The target is a putative helix-turn-helix domain from Tenacibaculum: MENNVVFVSVPLQEWTDIKNMVQDISNFLQQTKDNGKPENLTVKEACEFLRCSRNTFQKYIHDGDLSVIKDQNKKYSKVTVKRSELHRFVAQRSSF

The starting binder is a nanobody: EVQLVESGGGLVQAGGSLRLSCVASGIDIRNDEMAWYRQPPGNERDWVATIGKDETEYADSVKGRFTVSRDNAKNTLYLQMNSLEPEDTATYYCWDEDRLIWGQGTLVTVSS

Folding the sequences together gives this model.
Amino acid sequence: MENNVVFVSVPLQEWTDIKNMVQDISNFLQQTKDNGKPENLTVKEACEFLRCSRNTFQKYIHDGDLSVIKDQNKKYSKVTVKRSELHRFVAQRSSF
Amino acid sequence: EVQLVESGGGLVQAGGSLRLSCVASGIDIRNDEMAWYRQPPGNERDWVATIGKDETEYADSVKGRFTVSRDNAKNTLYLQMNSLEPEDTATYYCWDEDRLIWGQGTLVTVSS
């Protein structure tokens, strides 16, 4: 009776190269999706990006989960939200 | 000091009307995204209406009854509330969305 146990192995370097390639493709697709889109968003646009209420958006800022840009030398200046910060925020909520 | 100060709240009978005012000081609201929110007793703040540079938007529950407007010369935001219902009872807040500034609120009570 033959024992047909077949193992398929992948060298660690090839596996690492595949993982890096997948990451590079993911980054490129994200950059392509964002091509031509503004980096600086208003609060309204940020809420649309996150599909959240204004109350929820303020909670995210208050809890320190989401960073916004405000001119610290000008009291009550208009707030700007970076698109990259929004992508970071969404990515951190998608744990593996 | 920068402030948004609401006024015009009070007690009104169902079917009545009120006009709320929000006077901004220390900032120019001319081109800001401005909004009205309301907080019914014991509940979270609900969006009511928004006025931007080129558009206005309303919550479904107030469409046709409420009108948001702005007087740039007076740096003032208005909310005209008509055909008031008991469910409109709340503290109404002025909000500058671009600057994340709340007003102090003005209480509106609609009695049946």
């Amino acid at each position: 009776m033959e024992n047909n146990v077949v193992f398929v192995s992948v060298p660690l370097q090839e596996w690492t190269d595949i993982k890096n390639m997948v990451q590079d493709i993911s980054n490129f697709l994200q950059q392509t999706k964002d091509n031509g889109k503004p980096e600086n968003l208003t609060v309204k646009e940020a809420c649309e990006f996150l599909r959240c209420s204004r109350n929820t958006f303020q909670k995210y800022i208050h809890d320190g989960d989401l960073s916004v840009i405000k001119d610290q030398n000008k009291k009550y200046s208009k707030v700007t939200v970076k698109r990259s910060e929004l992508h970071r925020f969404v990515a951190q909520r998608s744990s593996f | 000091e920068v402030q948004l100060v609401e006024s015009g709240g009070g007690l009104v009978q169902a079917g009545g009307s009120l006009r709320l005012s929000c006077v901004a000081s220390g900032i120019d609201i001319r081109n800001d995204e401005m909004a009205w929110y309301r907080q019914p007793p014991g509940n979270e703040r609900d969006w009511v209406a928004t006025i931007g540079k080129d558009e206005t938007e309303y919550a479904d529950s107030v469409k046709g009854r409420f009108t948001v407007s702005r007087d740039n010369a007076k740096n003032t935001l208005y909310l005209q509330m008509n055909s008031l219902e008991p469910e409109d009872t709340a503290t109404y807040y002025c909000w500058d969305e671009d600057r994340l500034i709340w007003g102090q609120g003005t209480l509106v009570t609609v009695s049946s």

Residues are numbered sequentially along each chain, not by an antibody scheme. Nothing here rests on measurement, as every structure and outcome is predicted.

The site is rich in positive charge. Target K44 forms salt bridges with binder E33, E55 and E57, target R54 with binder E97, and target K78 with binder D32 and D98. In the binder's CDR3 loop, W95 rests on target Q58, L100 on target V43 and V79, and I101 on target Y76. Each mutant is made from, and compared with, the best design so far, called the reference.

The first mutant combines D to E at position 98 with L to R at position 100, and predicted binding is weaker. In the reference, D98 pairs with target K78 and makes a backbone hydrogen bond to target V79, while L100 covers two target valines. The mutant cannot be placed reliably. Arginine plausibly suits that nonpolar surface poorly, but either change could be responsible.

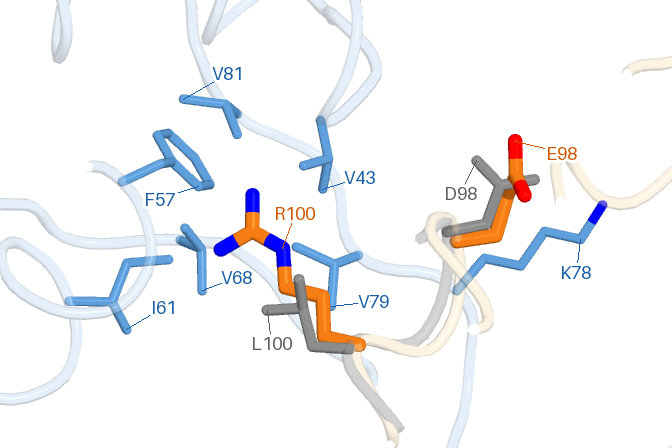
D to E at position 98 and L to R at position 100 are overlaid on the reference pose near target V43, K78 and V79, with old side chains gray, new ones orange and target residues blue. Only one of the repeated predictions is pictured each time, with dashes for its possible hydrogen bonds; the text counts only contacts that most of the models share.

Changing D to T at position 98 alone is predicted to be harmful. Threonine lacks the charge that pairs with target K78, but no dependable pose emerges to show whether that loss is the cause.

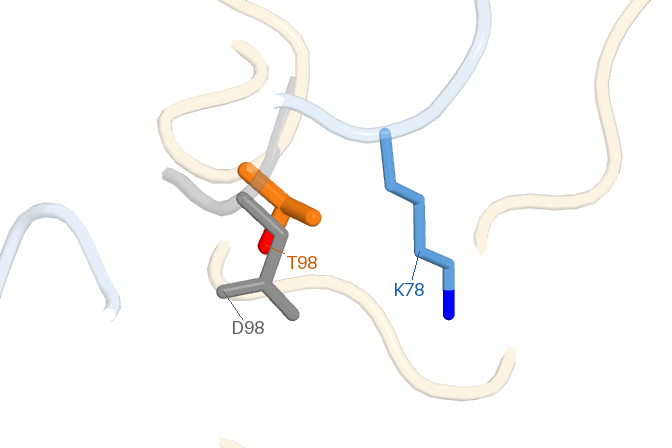
D to T at position 98, beside target K78.

With E to Y at position 97 and D to Y at position 98, computed binding goes down. E97 in the reference lies against target V43, K44 and R54, hydrogen bonding to the K44 backbone and forming a salt bridge with R54. Two bulky neutral rings may fit this basic surface less well than two acids, although the mutant's placement is uncertain.

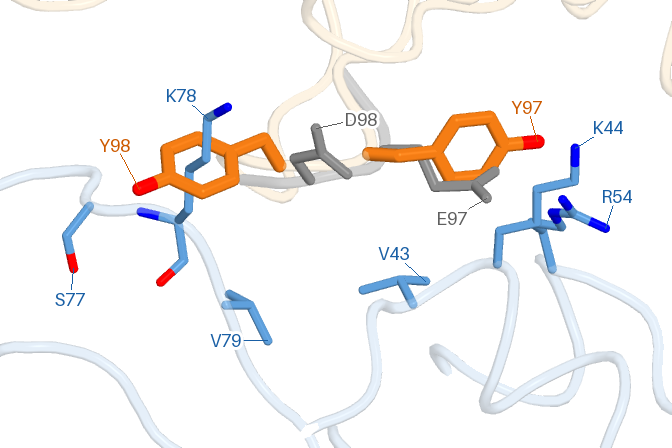
Tyrosines replacing binder E97 and D98, overlaid on the reference pose near target K44, R54 and K78.

The next mutant carries E to D at position 55, L to F at position 100 and I to W at position 101, and it outperforms the reference in silico. In CDR2, D55 keeps the salt bridge to target K44. F100 retains target V43 and V79 and also reaches I61 and V68, while W101 adds target K75 to the contact with Y76. In the framework, binder Y37 gains a hydrogen bond and packing with target Q58, and binder W47 settles against target R54. The larger aromatic side chains probably cover the surface more completely, though no change is isolated. All three are carried forward.

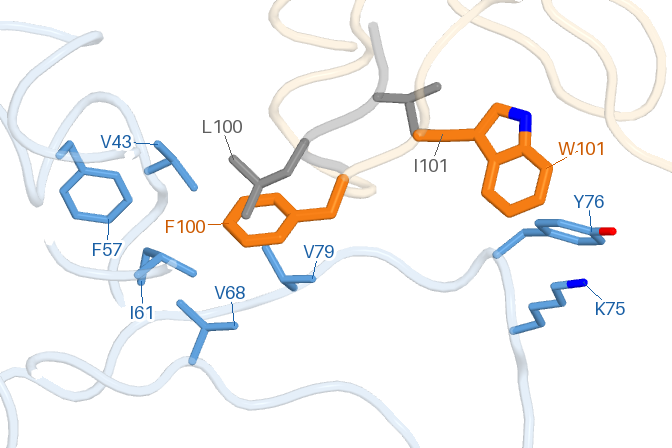
L to F at position 100 and I to W at position 101, with target V43, I61, V68, K75, Y76 and V79.

After E to D at position 33, in CDR1, predicted binding is much stronger. E33 in the current reference leans on target K44, whereas the shorter D33 only grazes target T42. The gains appear in CDR2: binder T50 now hydrogen bonds to and lies against target R54, and binder E57 meets target K44. Removing one methylene while keeping the charge may give these neighbours room to settle. This mutant becomes the reference.

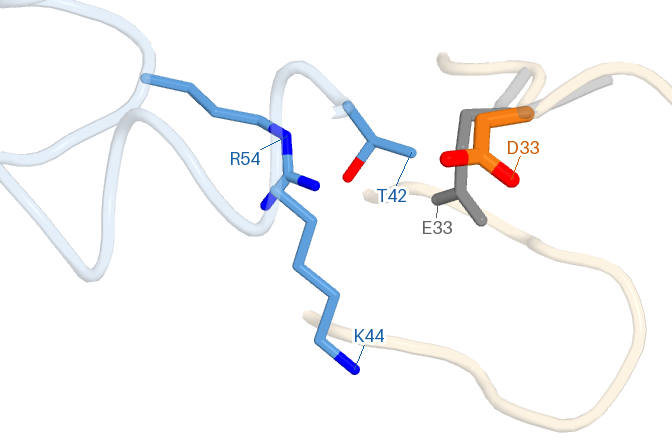
E to D at position 33, near target T42, K44 and R54.

Pairing N to D at position 31 with D to M at position 98 is predicted to be harmless but brings no gain, so neither is kept. Position 31 loses a marginal contact with target K78. M98 gives up the salt bridge to that lysine, yet still lies against it and keeps the backbone bond to target V79. The charge at position 98 therefore seems dispensable in this background.

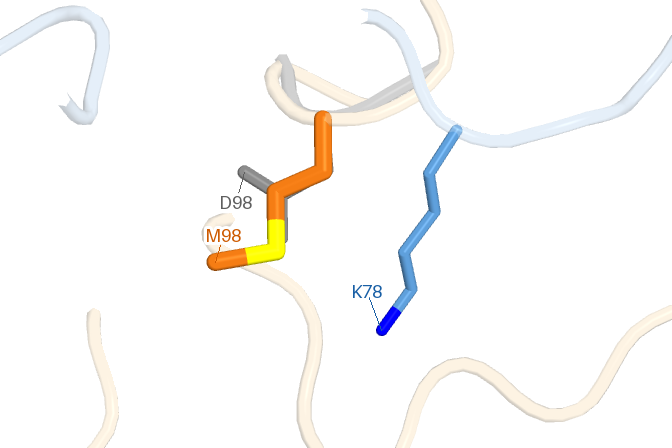
D to M at position 98, beside target K78.

For R to Y at position 99, F to L at position 100 and W to L at position 101, computed binding goes down sharply. R99 in the reference makes a backbone hydrogen bond with target K70, bonds to the backbone of target Y76, and runs alongside target K78 despite their like charges. The mutant has no trustworthy pose. Replacing this arginine while shrinking both aromatic neighbours probably removes much of the loop's support.

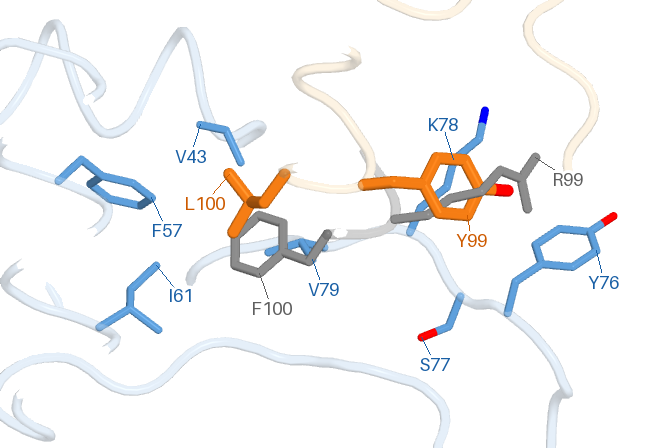
R to Y at position 99 and F to L at position 100, with target V43, I61, Y76 and K78.

A mutant with E to W at position 57 and F to I at position 100 underperforms badly in silico. E57 in the reference touches target K44 and forms a salt bridge with target R54, a pairing tryptophan cannot make. Branched isoleucine may also cover the nonpolar patch less well than a phenyl ring. Without a reliable pose, both explanations remain tentative.

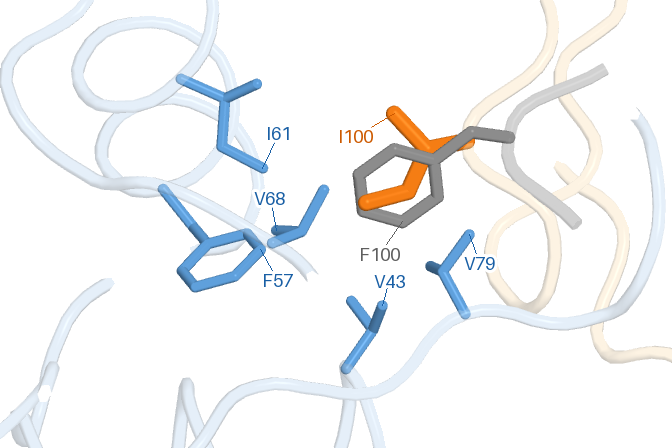
F to I at position 100, among target V43, F57, I61, V68 and V79.

Together, E to D at position 57, D to S at position 98 and R to K at position 99 are predicted to be very harmful. D57 loses target K44 and only brushes target R54, without a salt bridge. S98 keeps its position's packing and backbone bond but loses the pairing with target K78. K99 still bonds to target K70, but leaves K78 and merely rests on Y76 instead of hydrogen bonding to it. Since methionine is tolerated at position 98, the other two changes are the likelier causes, suggesting that reach and geometry matter even when charge is conserved.

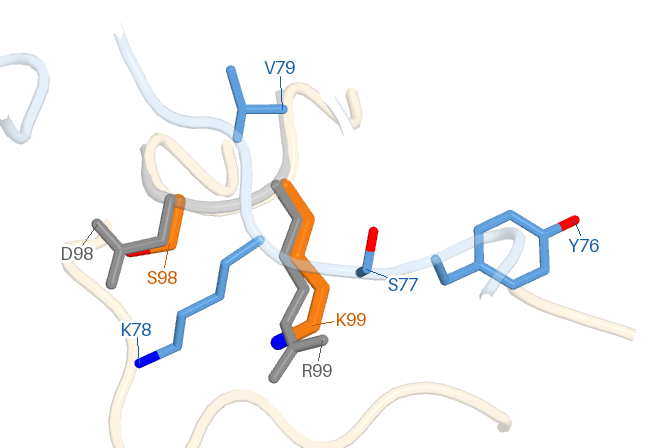
D to S at position 98 and R to K at position 99, along target Y76 to V79.

With I to P at position 27, D to S at position 32 and F to N at position 100, predicted binding is far weaker. In the reference CDR1, I27 skims target Y76 and D32 pairs with target K78. The mutant's position is unresolved. Polar asparagine is probably a poor match for the hydrophobic patch, though proline could also distort CDR1.

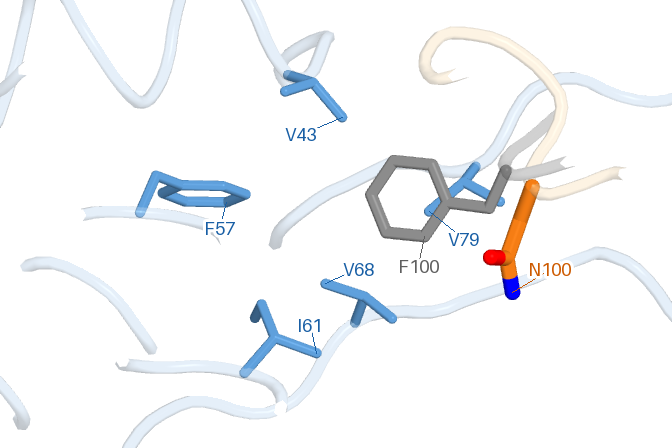
F to N at position 100, facing target V43, I61, V68 and V79.

Combining D to L at position 28 with D to T at position 98 is predicted to be helpful, and both changes enter the reference. Position 28 has no steady target contact before or after. T98 keeps the packing against target K78 and the backbone bond to target V79, but the salt bridges to K78 from binder positions 98 and 32 both disappear. These contacts do not explain the gain. The same threonine is unfavorable alone in the starting design, so the difference presumably lies with L28 or the changes adopted in between.

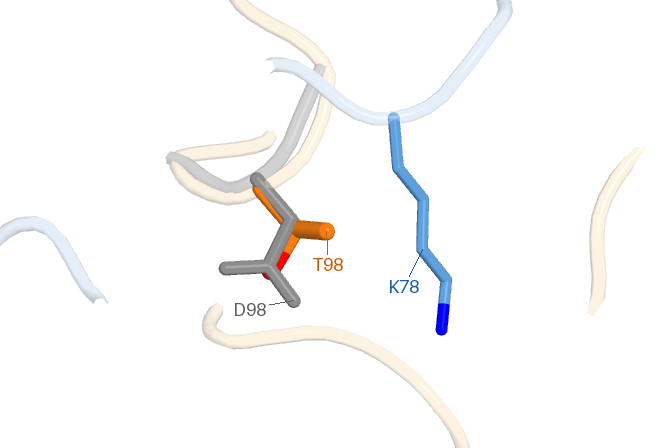
D to T at position 98, next to target K78.

When E to Y at position 57, E to D at position 97 and R to L at position 99 are combined, computed binding goes down steeply. In the reference, both glutamates form salt bridges with target R54, and R99 hydrogen bonds to the target loop. No convincing pose remains, perhaps because two polar anchoring points are disturbed at once.

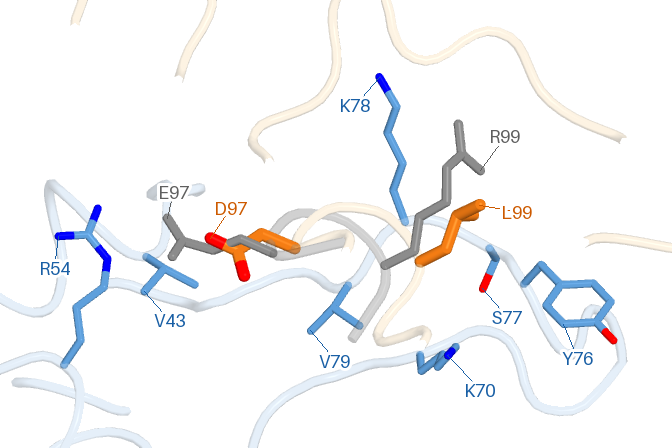
E to D at position 97 and R to L at position 99, overlaid on the reference pose near target R54, K70 and Y76.

The single change of D to W at position 55 makes predicted binding much weaker. Both aspartate and the original glutamate form a salt bridge with target K44, whereas the tryptophan mutant cannot be positioned with confidence. Lost charge, added bulk or both could account for this.

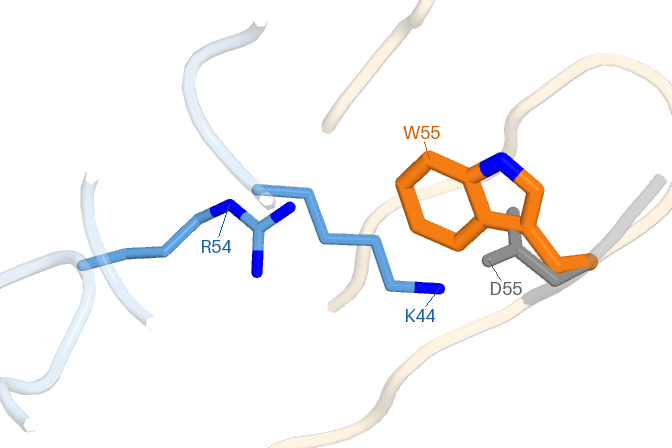
D to W at position 55, overlaid on the reference pose near target K44 and R54.

The mutant bearing D to E at position 55, R to F at position 99 and F to A at position 100 greatly underperforms in silico, and its pose is uncertain. Glutamate at position 55 pairs with target K44 in the starting design, so suspicion falls more on CDR3. Phenylalanine lacks arginine's hydrogen-bonding side chain, and alanine is probably too small to span target V43, I61, V68 and V79.

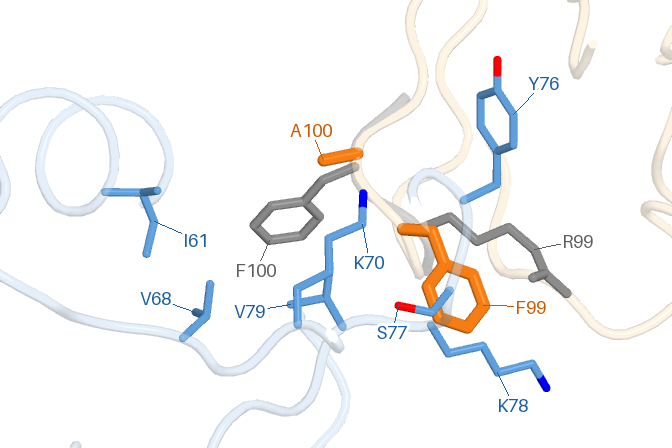
R to F at position 99 and F to A at position 100, overlaid on the reference pose near target I61, V68, Y76 and V79.

On its own, E to D at position 97 is predicted to be very harmful. E97 lies against target V43 and R54 and pairs with the arginine, while the mutant yields no reliable complex. With charge unchanged, the likely explanation is that aspartate is too short to maintain these contacts.

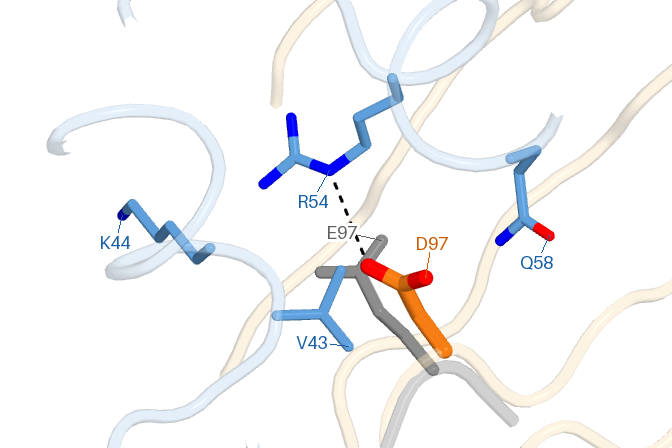
E to D at position 97, with target V43, K44, R54 and Q58.

Following W to S at position 95, computed binding goes down by a wide margin. W95 presents a broad ring to target Q58, and the serine mutant has no well-defined placement. The ring may matter for that contact, for supporting the base of CDR3, or for both.

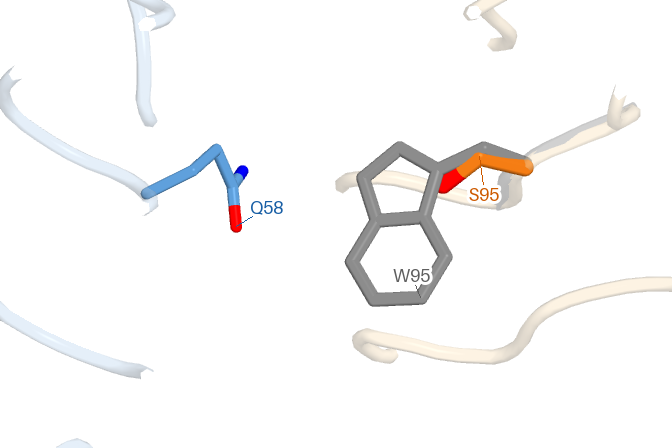
W to S at position 95, beside target Q58.

With D to E at position 33, R to E at position 99 and W to I at position 101, predicted binding is far weaker. In the reference, D33 lightly meets target T42, R99 hydrogen bonds to target K70 and Y76, and W101 covers target K75 and Y76. The mutant cannot be placed with any certainty. Positions 33 and 101 return to their starting residues, which probably undoes earlier gains. Glutamate at position 99 might seem suited to the nearby lysines, but its charged side chain cannot donate a hydrogen bond to the Y76 backbone as arginine can.

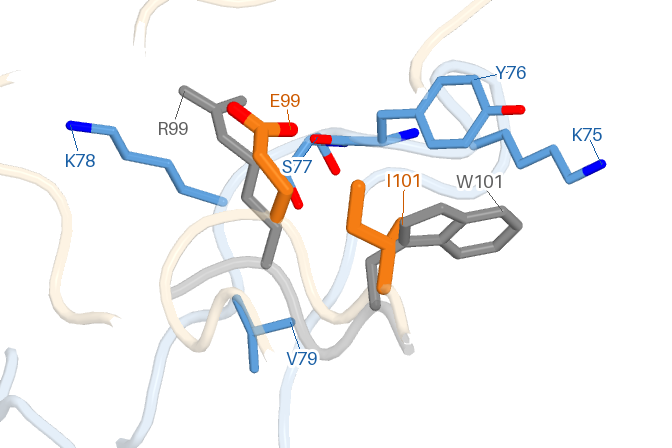
R to E at position 99 and W to I at position 101, overlaid on the reference pose near target K75, Y76 and K78.

Changing only N to D at position 31 leaves predicted binding about the same, and the reference stands. Either residue makes just a glancing contact with target K78, so the added acid appears too peripheral to help.

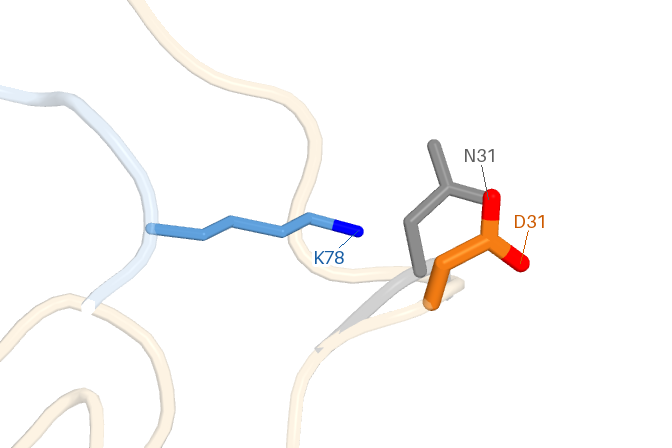
N to D at position 31, near target K78.

The best design overall carries D to L at position 28, E to D at positions 33 and 55, D to T at position 98, L to F at position 100 and I to W at position 101. Its predicted binding is much stronger than that of the starting design, and its interface is modelled with moderate confidence.

Its sequence is: EVQLVESGGGLVQAGGSLRLSCVASGILIRNDDMAWYRQPPGNERDWVATIGKDDTEYADSVKGRFTVSRDNAKNTLYLQMNSLEPEDTATYYCWDETRFWWGQGTLVTVSS

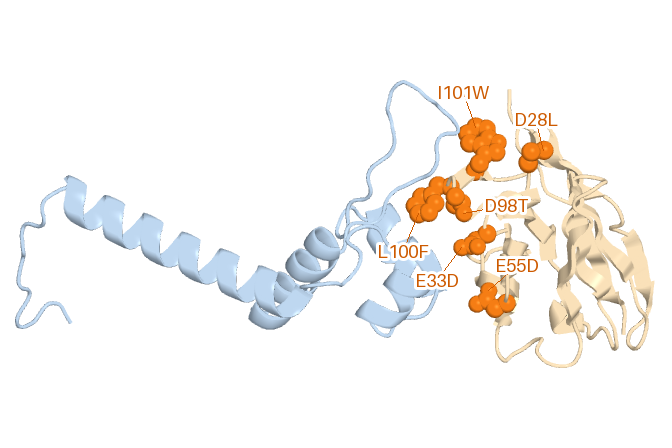
The whole final complex, with the target pale blue, the binder pale orange and the side chains that differ from the start as orange spheres.

Against this target, the predictions favor acids of well-matched length around target K44 and R54: aspartate at binder positions 33 and 55, and glutamate at 57 and 97. Single changes show that one methylene matters greatly at positions 33 and 97, in opposite directions. In CDR3 they favor large aromatic side chains, with W95 on target Q58, F100 across target V43, I61, V68 and V79, and W101 on target K75 and Y76, together with R99 hydrogen bonding to the target loop. The evidence for positions 57 and 99 to 101 comes only from combined changes.

Salt bridges to target K78 appear optional in the later designs, where threonine at position 98 keeps the packing and the backbone bond to target V79. The predictions argue against replacing the acids at 55, 57 or 97 with bulky rings, shortening the glutamates at 57 and 97, giving up the arginine at 99, or putting smaller or polar side chains at 95, 100 and 101.